# Side-chain changes in a nanobody against an Acinetobacter protein

An arginine stood out at this site, carried on a target loop and held between acidic side chains of the binder. The target was a Fels-1 Prophage Protein-like family protein from Acinetobacter, and the binder was a nanobody. All structures and binding effects here were computed, not measured.

Target sequence: MLSSAVIAKTSSSVYSPAKGVICDKYICADKKGVSKKLTAKYLGTYKANKAFSQGDFDKSAFTLSNGVFCDTKTKLCHVDRYFENGHRSKIDRTTTDRLFKNK

Starting nanobody, numbered sequentially rather than by an antibody scheme: EVQLVESGGGLVQPGGSLTLSCAASGFTFSSYSMAWYRQAPGKKRELVAGISRGGGTDYMDSVKGRFTISRDNAKNSVYLQMNSLRAEDTAVYYCAAERNNSIFLAYWGQGTLVTVSS

Co-folded model of the target and the binder:
Amino acid sequence: MLSSAVIAKTSSSVYSPAKGVICDKYICADKKGVSKKLTAKYLGTYKANKAFSQGDFDKSAFTLSNGVFCDTKTKLCHVDRYFENGHRSKIDRTTTDRLFKNK
Amino acid sequence: EVQLVESGGGLVQPGGSLTLSCAASGFTFSSYSMAWYRQAPGKKRELVAGISRGGGTDYMDSVKGRFTISRDNAKNSVYLQMNSLRAEDTAVYYCAAERNNSIFLAYWGQGTLVTVSS
């Protein structure tokens, strides 16, 4: 499923089911990164098993289905994983605050 | 029906170069972000380089300036030019086609081995 440029949010919704937790349709993460346990808790064991059966991946940096890219080493989320003109995209403050500020 | 076939791996001396290729079929290539991942023995599979549908790129820090990802939508292919190779670049390299920028929706190739050794 792809988001349209005009209404990307409705087809790629990202939400916070608990303080410090962000989920999309496929995975959940906290300040330590993508978590199989959180994914199973909020999205169910079937989705968690499917998502985490594809090999042992680095879970400390990740991209949500809305395109927001988060990196637990920098403790920042950016609106896009990809660089433009050699520069990191702007900070997505909503996601950054939810994952890394824990307030 | 979906296939991603990597090629171009091999043995190369430190400082050498290789070009990896990935030919895709069975899906609408231009609708996907493409990426190269690598996995060394005992290590987690990690992103090396990604390229969006529109050509925006992302590189892991240790390969910036040495590796270049590119895509050719007419040939349904993605490439990784690897220059100034180092021993730590030794790994199996995997091509991935990612929907919504997520490895959790990816199609994967079988991998091609790159060994950097004197």
């Amino acid at each position: 499923m792809l988001s349209s440029a005009v209404i990307a949010k409705t087809s790629s919704s990202v939400y916070s089911p608990a303080k410090g937790v962000i989920c999309d349709k496929y995975i959940c993460a906290d300040k330590k990164g993508v978590s199989k346990k959180l994914t199973a808790k909020y999205l169910g064991t079937y989705k968690a098993n499917k998502a985490f059966s594809q090999g042992d991946f680095d879970k400390s940096a990740f991209t949500l289905s809305n395109g927001v890219f988060c990196d637990t080493k920098t403790k920042l989320c950016h609106v896009d994983r990809y660089f433009e003109n050699g520069h990191r995209s702007k900070i997505d403050r909503t996601t950054t605050d939810r994952l890394f500020k824990n307030k | 029906e979906v296939q991603l076939v990597e090629s171009g791996g091999g043995l190369v001396q430190p400082g050498g170069s290789l070009t990896l290729s990935c030919a895709a079929s069975g899906f609408t290539f231009s609708s996907y972000s493409m990426a190269w991942y690598r996995q060394a023995p005992g290590k987690k599979r990690e992103l090396v380089a990604g390229i969006s549908r529109g050509g925006g790129t992302d590189y892991m820090d240790s390969v910036k300036g040495r590796f270049t990802i590119s895509r050719d939508n007419a040939k349904n292919s993605v490439y990784l030019q690897m220059n100034s190779l180092r021993a730590e670049d030794t790994a199996v390299y995997y091509c991935a086609a990612e929907r919504n920028n997520s490895i959790f929706l990816a199609y994967w190739g079988q991998g091609t081995l790159v060994t950097v050794s004197s």

That arginine, R81, formed salt bridges with the binder's D58 and E98. CDR2 lay along the target's Y82 and F83, CDR3 reached its Y26, I27 and S65, and framework residues gathered around its F57. Each mutant was built on and compared with the best design so far, called the reference. Changed residues always belong to the binder.

1. N101->D altered a CDR3 asparagine that touched target T63 and hydrogen-bonded to target Y82. Its predicted affinity seemed to match that of the reference, which stayed. The aspartate kept those contacts and added a backbone hydrogen bond to target R81, apparently for little net benefit.

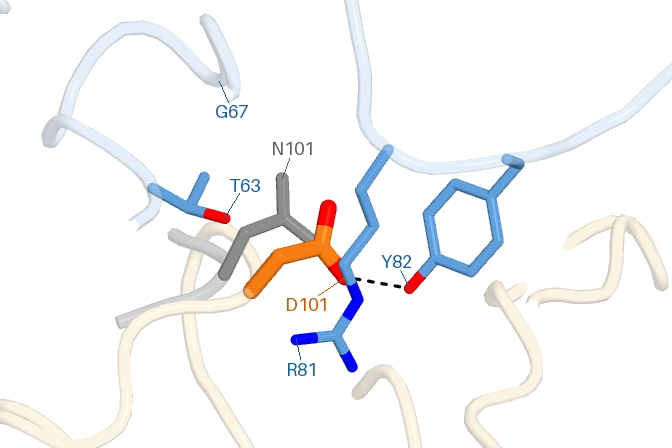
N101->D, with the old side chain gray, the new one orange, and target T63, G67, R81 and Y82 blue. Throughout, dashed lines are the polar contacts of just the one model drawn; the description keeps to bonds found in a majority of the models.

2. S31->L replaced a CDR1 serine that had no steady contact with the target. The change likely made the modelled binder neither tighter nor looser. Leucine found no partner either.

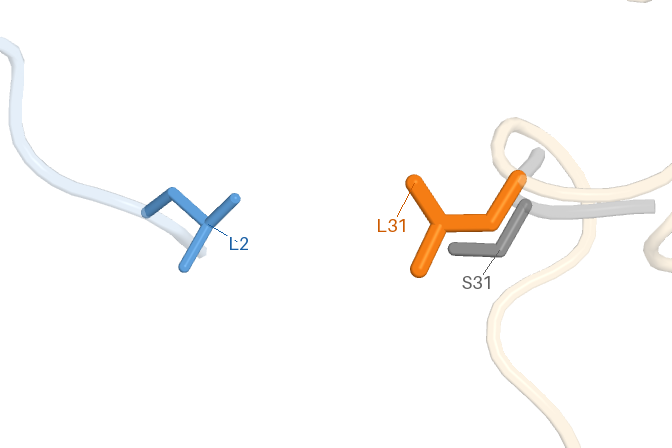
S31->L, shown with target L2.

3. R53->Q removed a positive charge from CDR2, at a position with no lasting hold on the target. With this change, predicted binding held steady. Glutamine also stayed clear, suggesting that the charge mattered little.

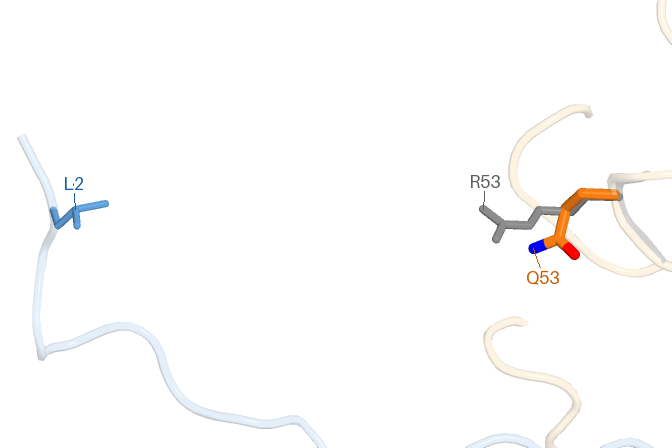
R53->Q, shown with target L2.

4. I51->L reshaped a CDR2 side chain that only grazed target Y82. Set side by side, mutant and reference were predicted to bind about equally. Leucine remained at the margin, and a new contact between binder F104 and target V34 brought no evident advantage.

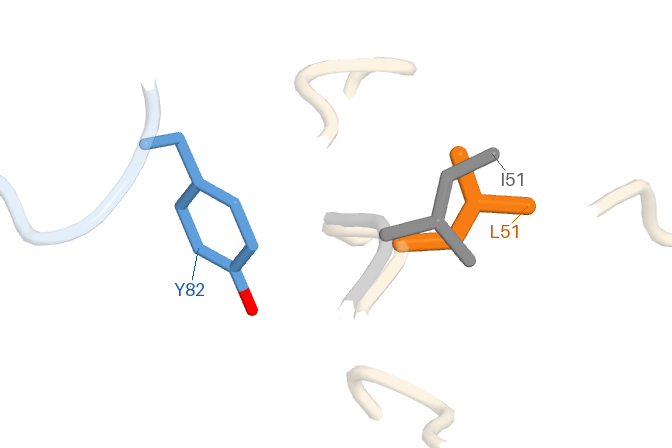
I51->L, shown with target Y82.

5. R99->K exchanged basic residues in CDR3, where the arginine had no consistent target partner. The mutant's computed affinity appeared unchanged. Lysine likewise made no steady contact, although binder F104 again reached target V34.

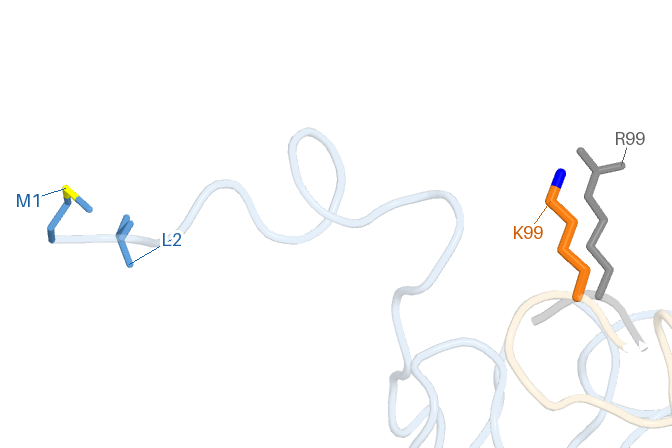
R99->K, shown with target M1 and L2.

6. I51->Y + L105->N changed both the isoleucine at the edge of target Y82 and a CDR3 leucine resting on target Y26. The pair likely left predicted binding where it was. Y51 only brushed Y82, while N105 hydrogen-bonded to Y26. Binder F104 gained target V34 and F57, but binder S33 lost its hydrogen bond to Y82 and binder W108 its packing against F57. Gains and losses may have cancelled.

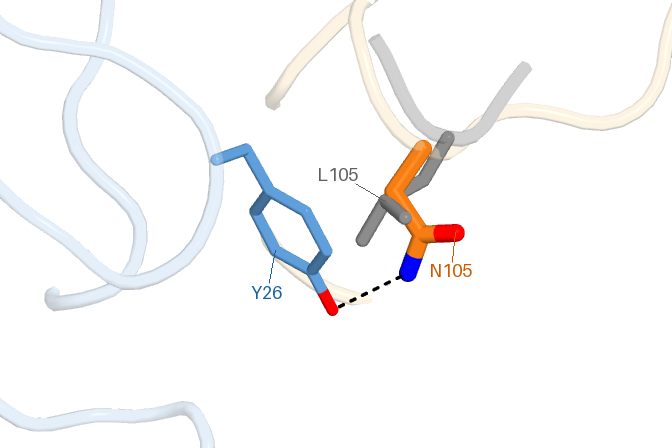
L105->N, shown with target Y26.

7. I51->M put a flexible side chain in place of the isoleucine that skimmed target Y82. With methionine, modelled binding stayed level, so the starting design remained the reference. The contact was as faint as before, which probably explained the indifference.

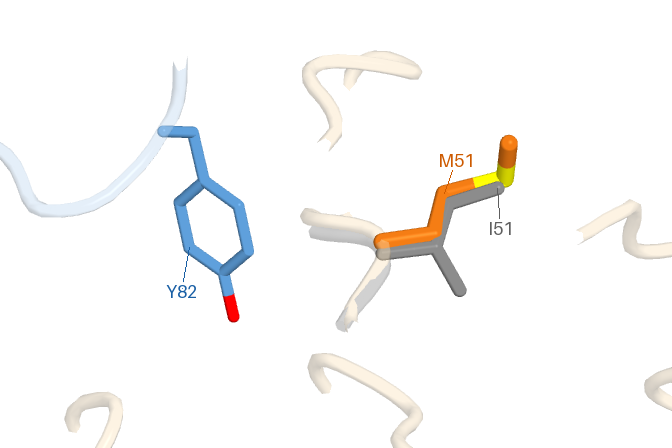
I51->M, shown with target Y82.

8. N101->G + F104->Y changed CDR3 where the asparagine met target T63 and Y82, and where the phenylalanine lay against target I27 and the helical A51. Against the reference, this mutant was predicted to bind far more tightly, and both changes were carried forward. G101 made a backbone hydrogen bond to target R81, and Y104 added target Y26 to the old ring's partners. Nearby, binder S102 hydrogen-bonded to the backbone of target T63, binder N100 shifted its packing from target S65 to N66, and binder L105 reached S65. Binder K44 lost touch with target F57. Glycine's flexibility may have let the loop settle while tyrosine extended the aromatic packing, but neither change was tested alone.

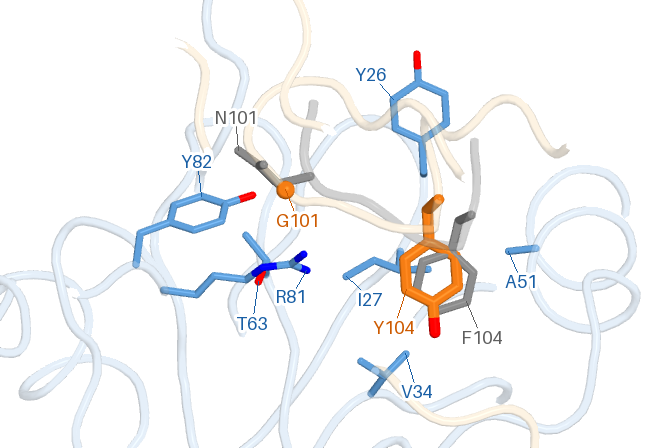
N101->G + F104->Y, shown with target Y26, I27, A51, T63, R81 and Y82.

9. G56->P replaced a CDR2 glycine in glancing contact with target Y82, F83 and E84. The mutant's predicted affinity came out higher, and it became the reference. Proline touched the same residues just as lightly, so the contacts did not explain the gain. Its ring restricts the backbone and may have steadied the neighbouring binder T57, whose main chain hydrogen-bonded to that of target F83.

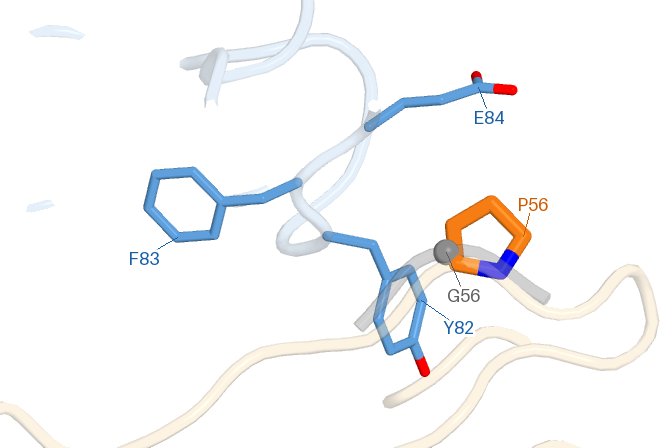
G56->P, shown with target Y82, F83 and E84.

10. L105->D put an acid in place of the CDR3 leucine that leaned on target Y26 and S65. This likely made the modelled binder tighter, and the change joined the reference. Aspartate gave up S65 but hydrogen-bonded to Y26, against which binder Y104 also lay. Asparagine had bonded to Y26 without a gain, so the negative charge may have mattered, although that mutant had a second change and a different background.

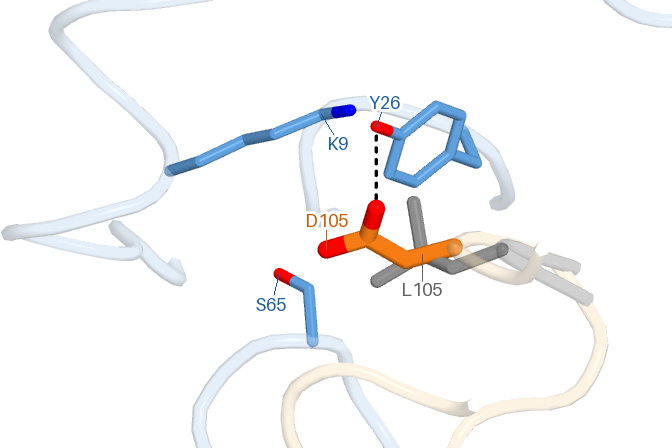
L105->D, shown with target K9, Y26 and S65.

11. S52->L enlarged a CDR2 serine that sat against target Y82. With leucine, predicted binding weakened, and the serine was kept. The new side chain still touched Y82 but gained no other partner, and was perhaps too bulky or too nonpolar for that spot.

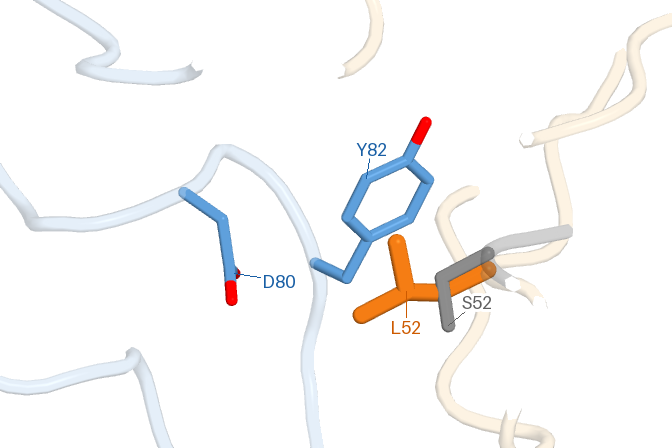
S52->L, shown with target D80 and Y82.

12. I51->V shortened the CDR2 residue on the fringe of target Y82. Between mutant and reference, computed binding was about the same, and isoleucine stayed. Valine hardly reached Y82, like every residue tried here, so this side chain probably contributed little to the interface.

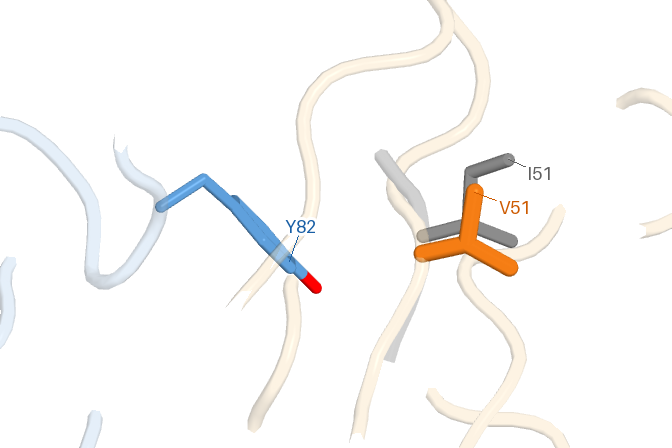
I51->V, shown with target Y82.

13. D58->L replaced the CDR2 aspartate that formed a salt bridge with target R81 and touched target Y82 and F83. The mutant's predicted affinity appeared lower than the reference's. Leucine kept those neighbours but could not form the bridge, and binder S102 lost its hydrogen bond to target T63. Packing alone seemed a poor substitute for the paired charges.

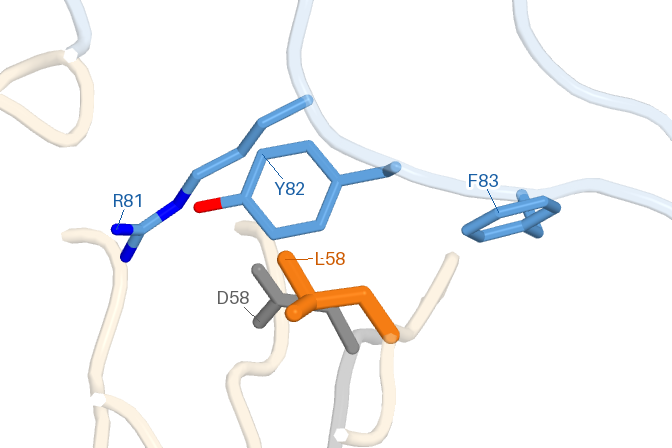
D58->L, shown with target R81, Y82 and F83.

14. D58->Q + N100->F changed the same partner of target R81, along with a CDR3 asparagine that hydrogen-bonded to the backbone of target S65 and touched target N66. The pair likely made a looser binder in the prediction, and was dropped. Q58 offered R81 a neutral hydrogen bond in place of the salt bridge and no longer touched target Y82. F100 rested on S65 without a hydrogen bond. Either change, or both, could have carried the cost.

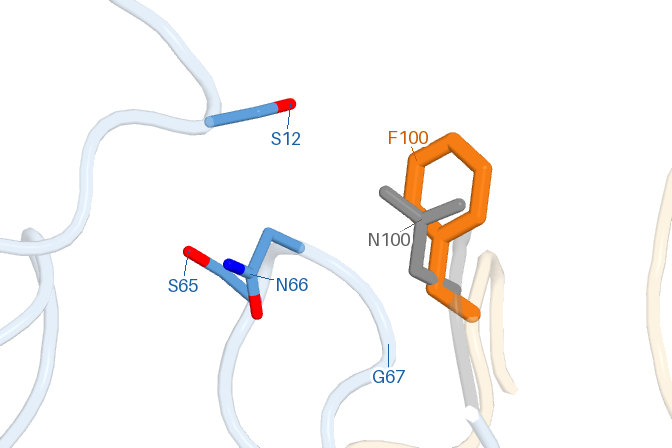
N100->F, shown with target S12, S65, N66 and G67.

15. S52->V placed a branched side chain where the serine met target Y82. With valine, modelled binding fell below that of the reference. The Y82 contact survived, and binder N100 gained target G67. Since leucine had also fared worse, the position seemed to prefer serine's small size, its hydroxyl, or both.

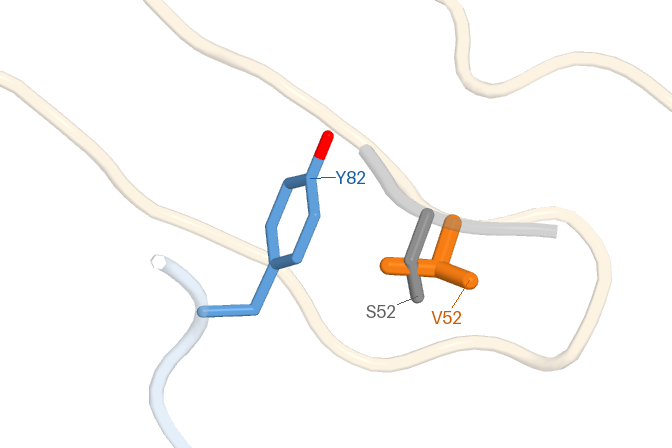
S52->V, shown with target Y82.

16. D58->W substituted a large aromatic residue for the aspartate paired with target R81. Compared with the reference, this mutant was predicted to bind more weakly. Tryptophan lay against target Y82 and F83 but lost R81 altogether, and the bond from binder S102 to target T63 disappeared. Every mutant lacking this aspartate had fallen behind, which pointed to the salt bridge as the likely common cause.

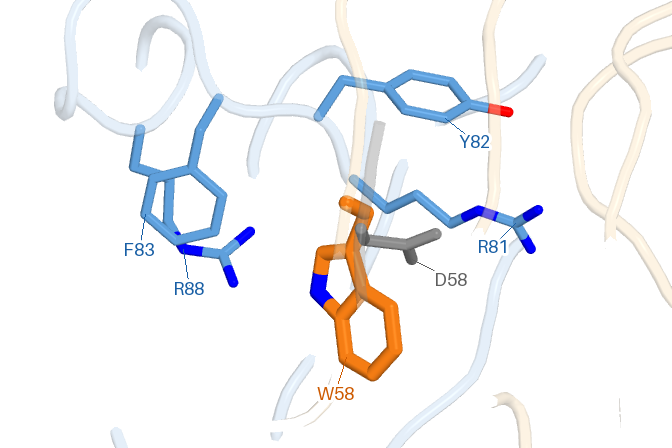
D58->W, shown with target R81, Y82, F83 and R88.

17. G101->R added a long, basic side chain where the CDR3 backbone hydrogen-bonded to target R81. Predicted affinity seemed about the same, and the reference stood. The bond to R81 went, and the new arginine bonded to the backbone of target S65, which binder N100 released. In the framework, binder Y37 and L47 lost target F57 and R81, respectively. Binder K44 and R45 engaged the target's D58, with K44 close to the like charge of target K59. These exchanges may have balanced out, suggesting that glycine was not essential here.

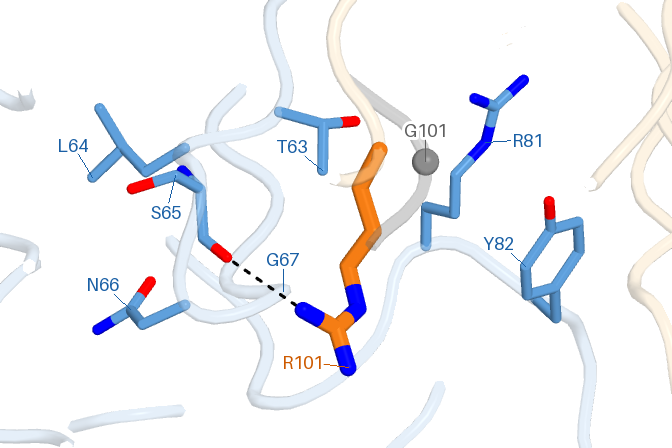
G101->R, shown with target T63, S65, N66, R81 and Y82.

The best design overall was mutant 10, carrying G56->P + N101->G + F104->Y + L105->D. It was predicted to bind far better than the start, and its interface was modelled with confidence.

Final sequence: EVQLVESGGGLVQPGGSLTLSCAASGFTFSSYSMAWYRQAPGKKRELVAGISRGGPTDYMDSVKGRFTISRDNAKNSVYLQMNSLRAEDTAVYYCAAERNGSIYDAYWGQGTLVTVSS

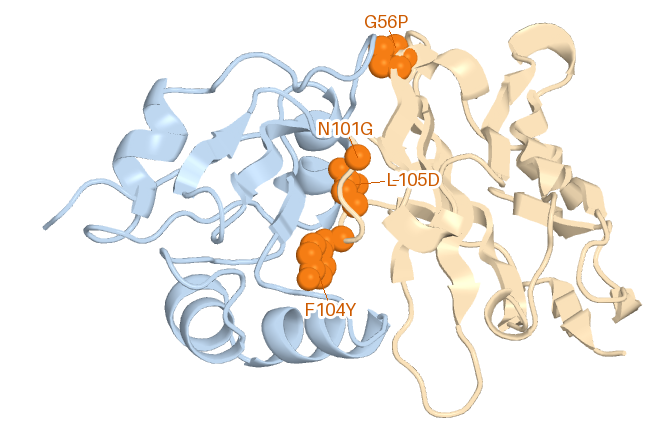
The final complex, with the target pale blue, the binder pale orange, and side chains that differ from the start as orange spheres.

Along the target loop from R81 to E84, the predictions favored a binder with aspartate at 58 to pair with the arginine, a small serine at 52 against Y82, and proline at 56 beside the backbone pairing with F83. Binder E98 also bridged to R81, and binder Y37, R45, I103 and W108 surrounded target F57, though none of these was varied. In CDR3, the favored arrangement had tyrosine at 104 against target Y26, I27 and A51, introduced together with glycine at 101, and aspartate at 105 hydrogen-bonded to Y26. The polar binder residues N100 and S102 held the target's backbone.

Binder positions 31, 51, 53 and 99 tolerated the changes tried but offered no gain, and 101 also accepted arginine. What the predictions discouraged was a larger, nonpolar side chain at 52, or giving up the negative charge at 58.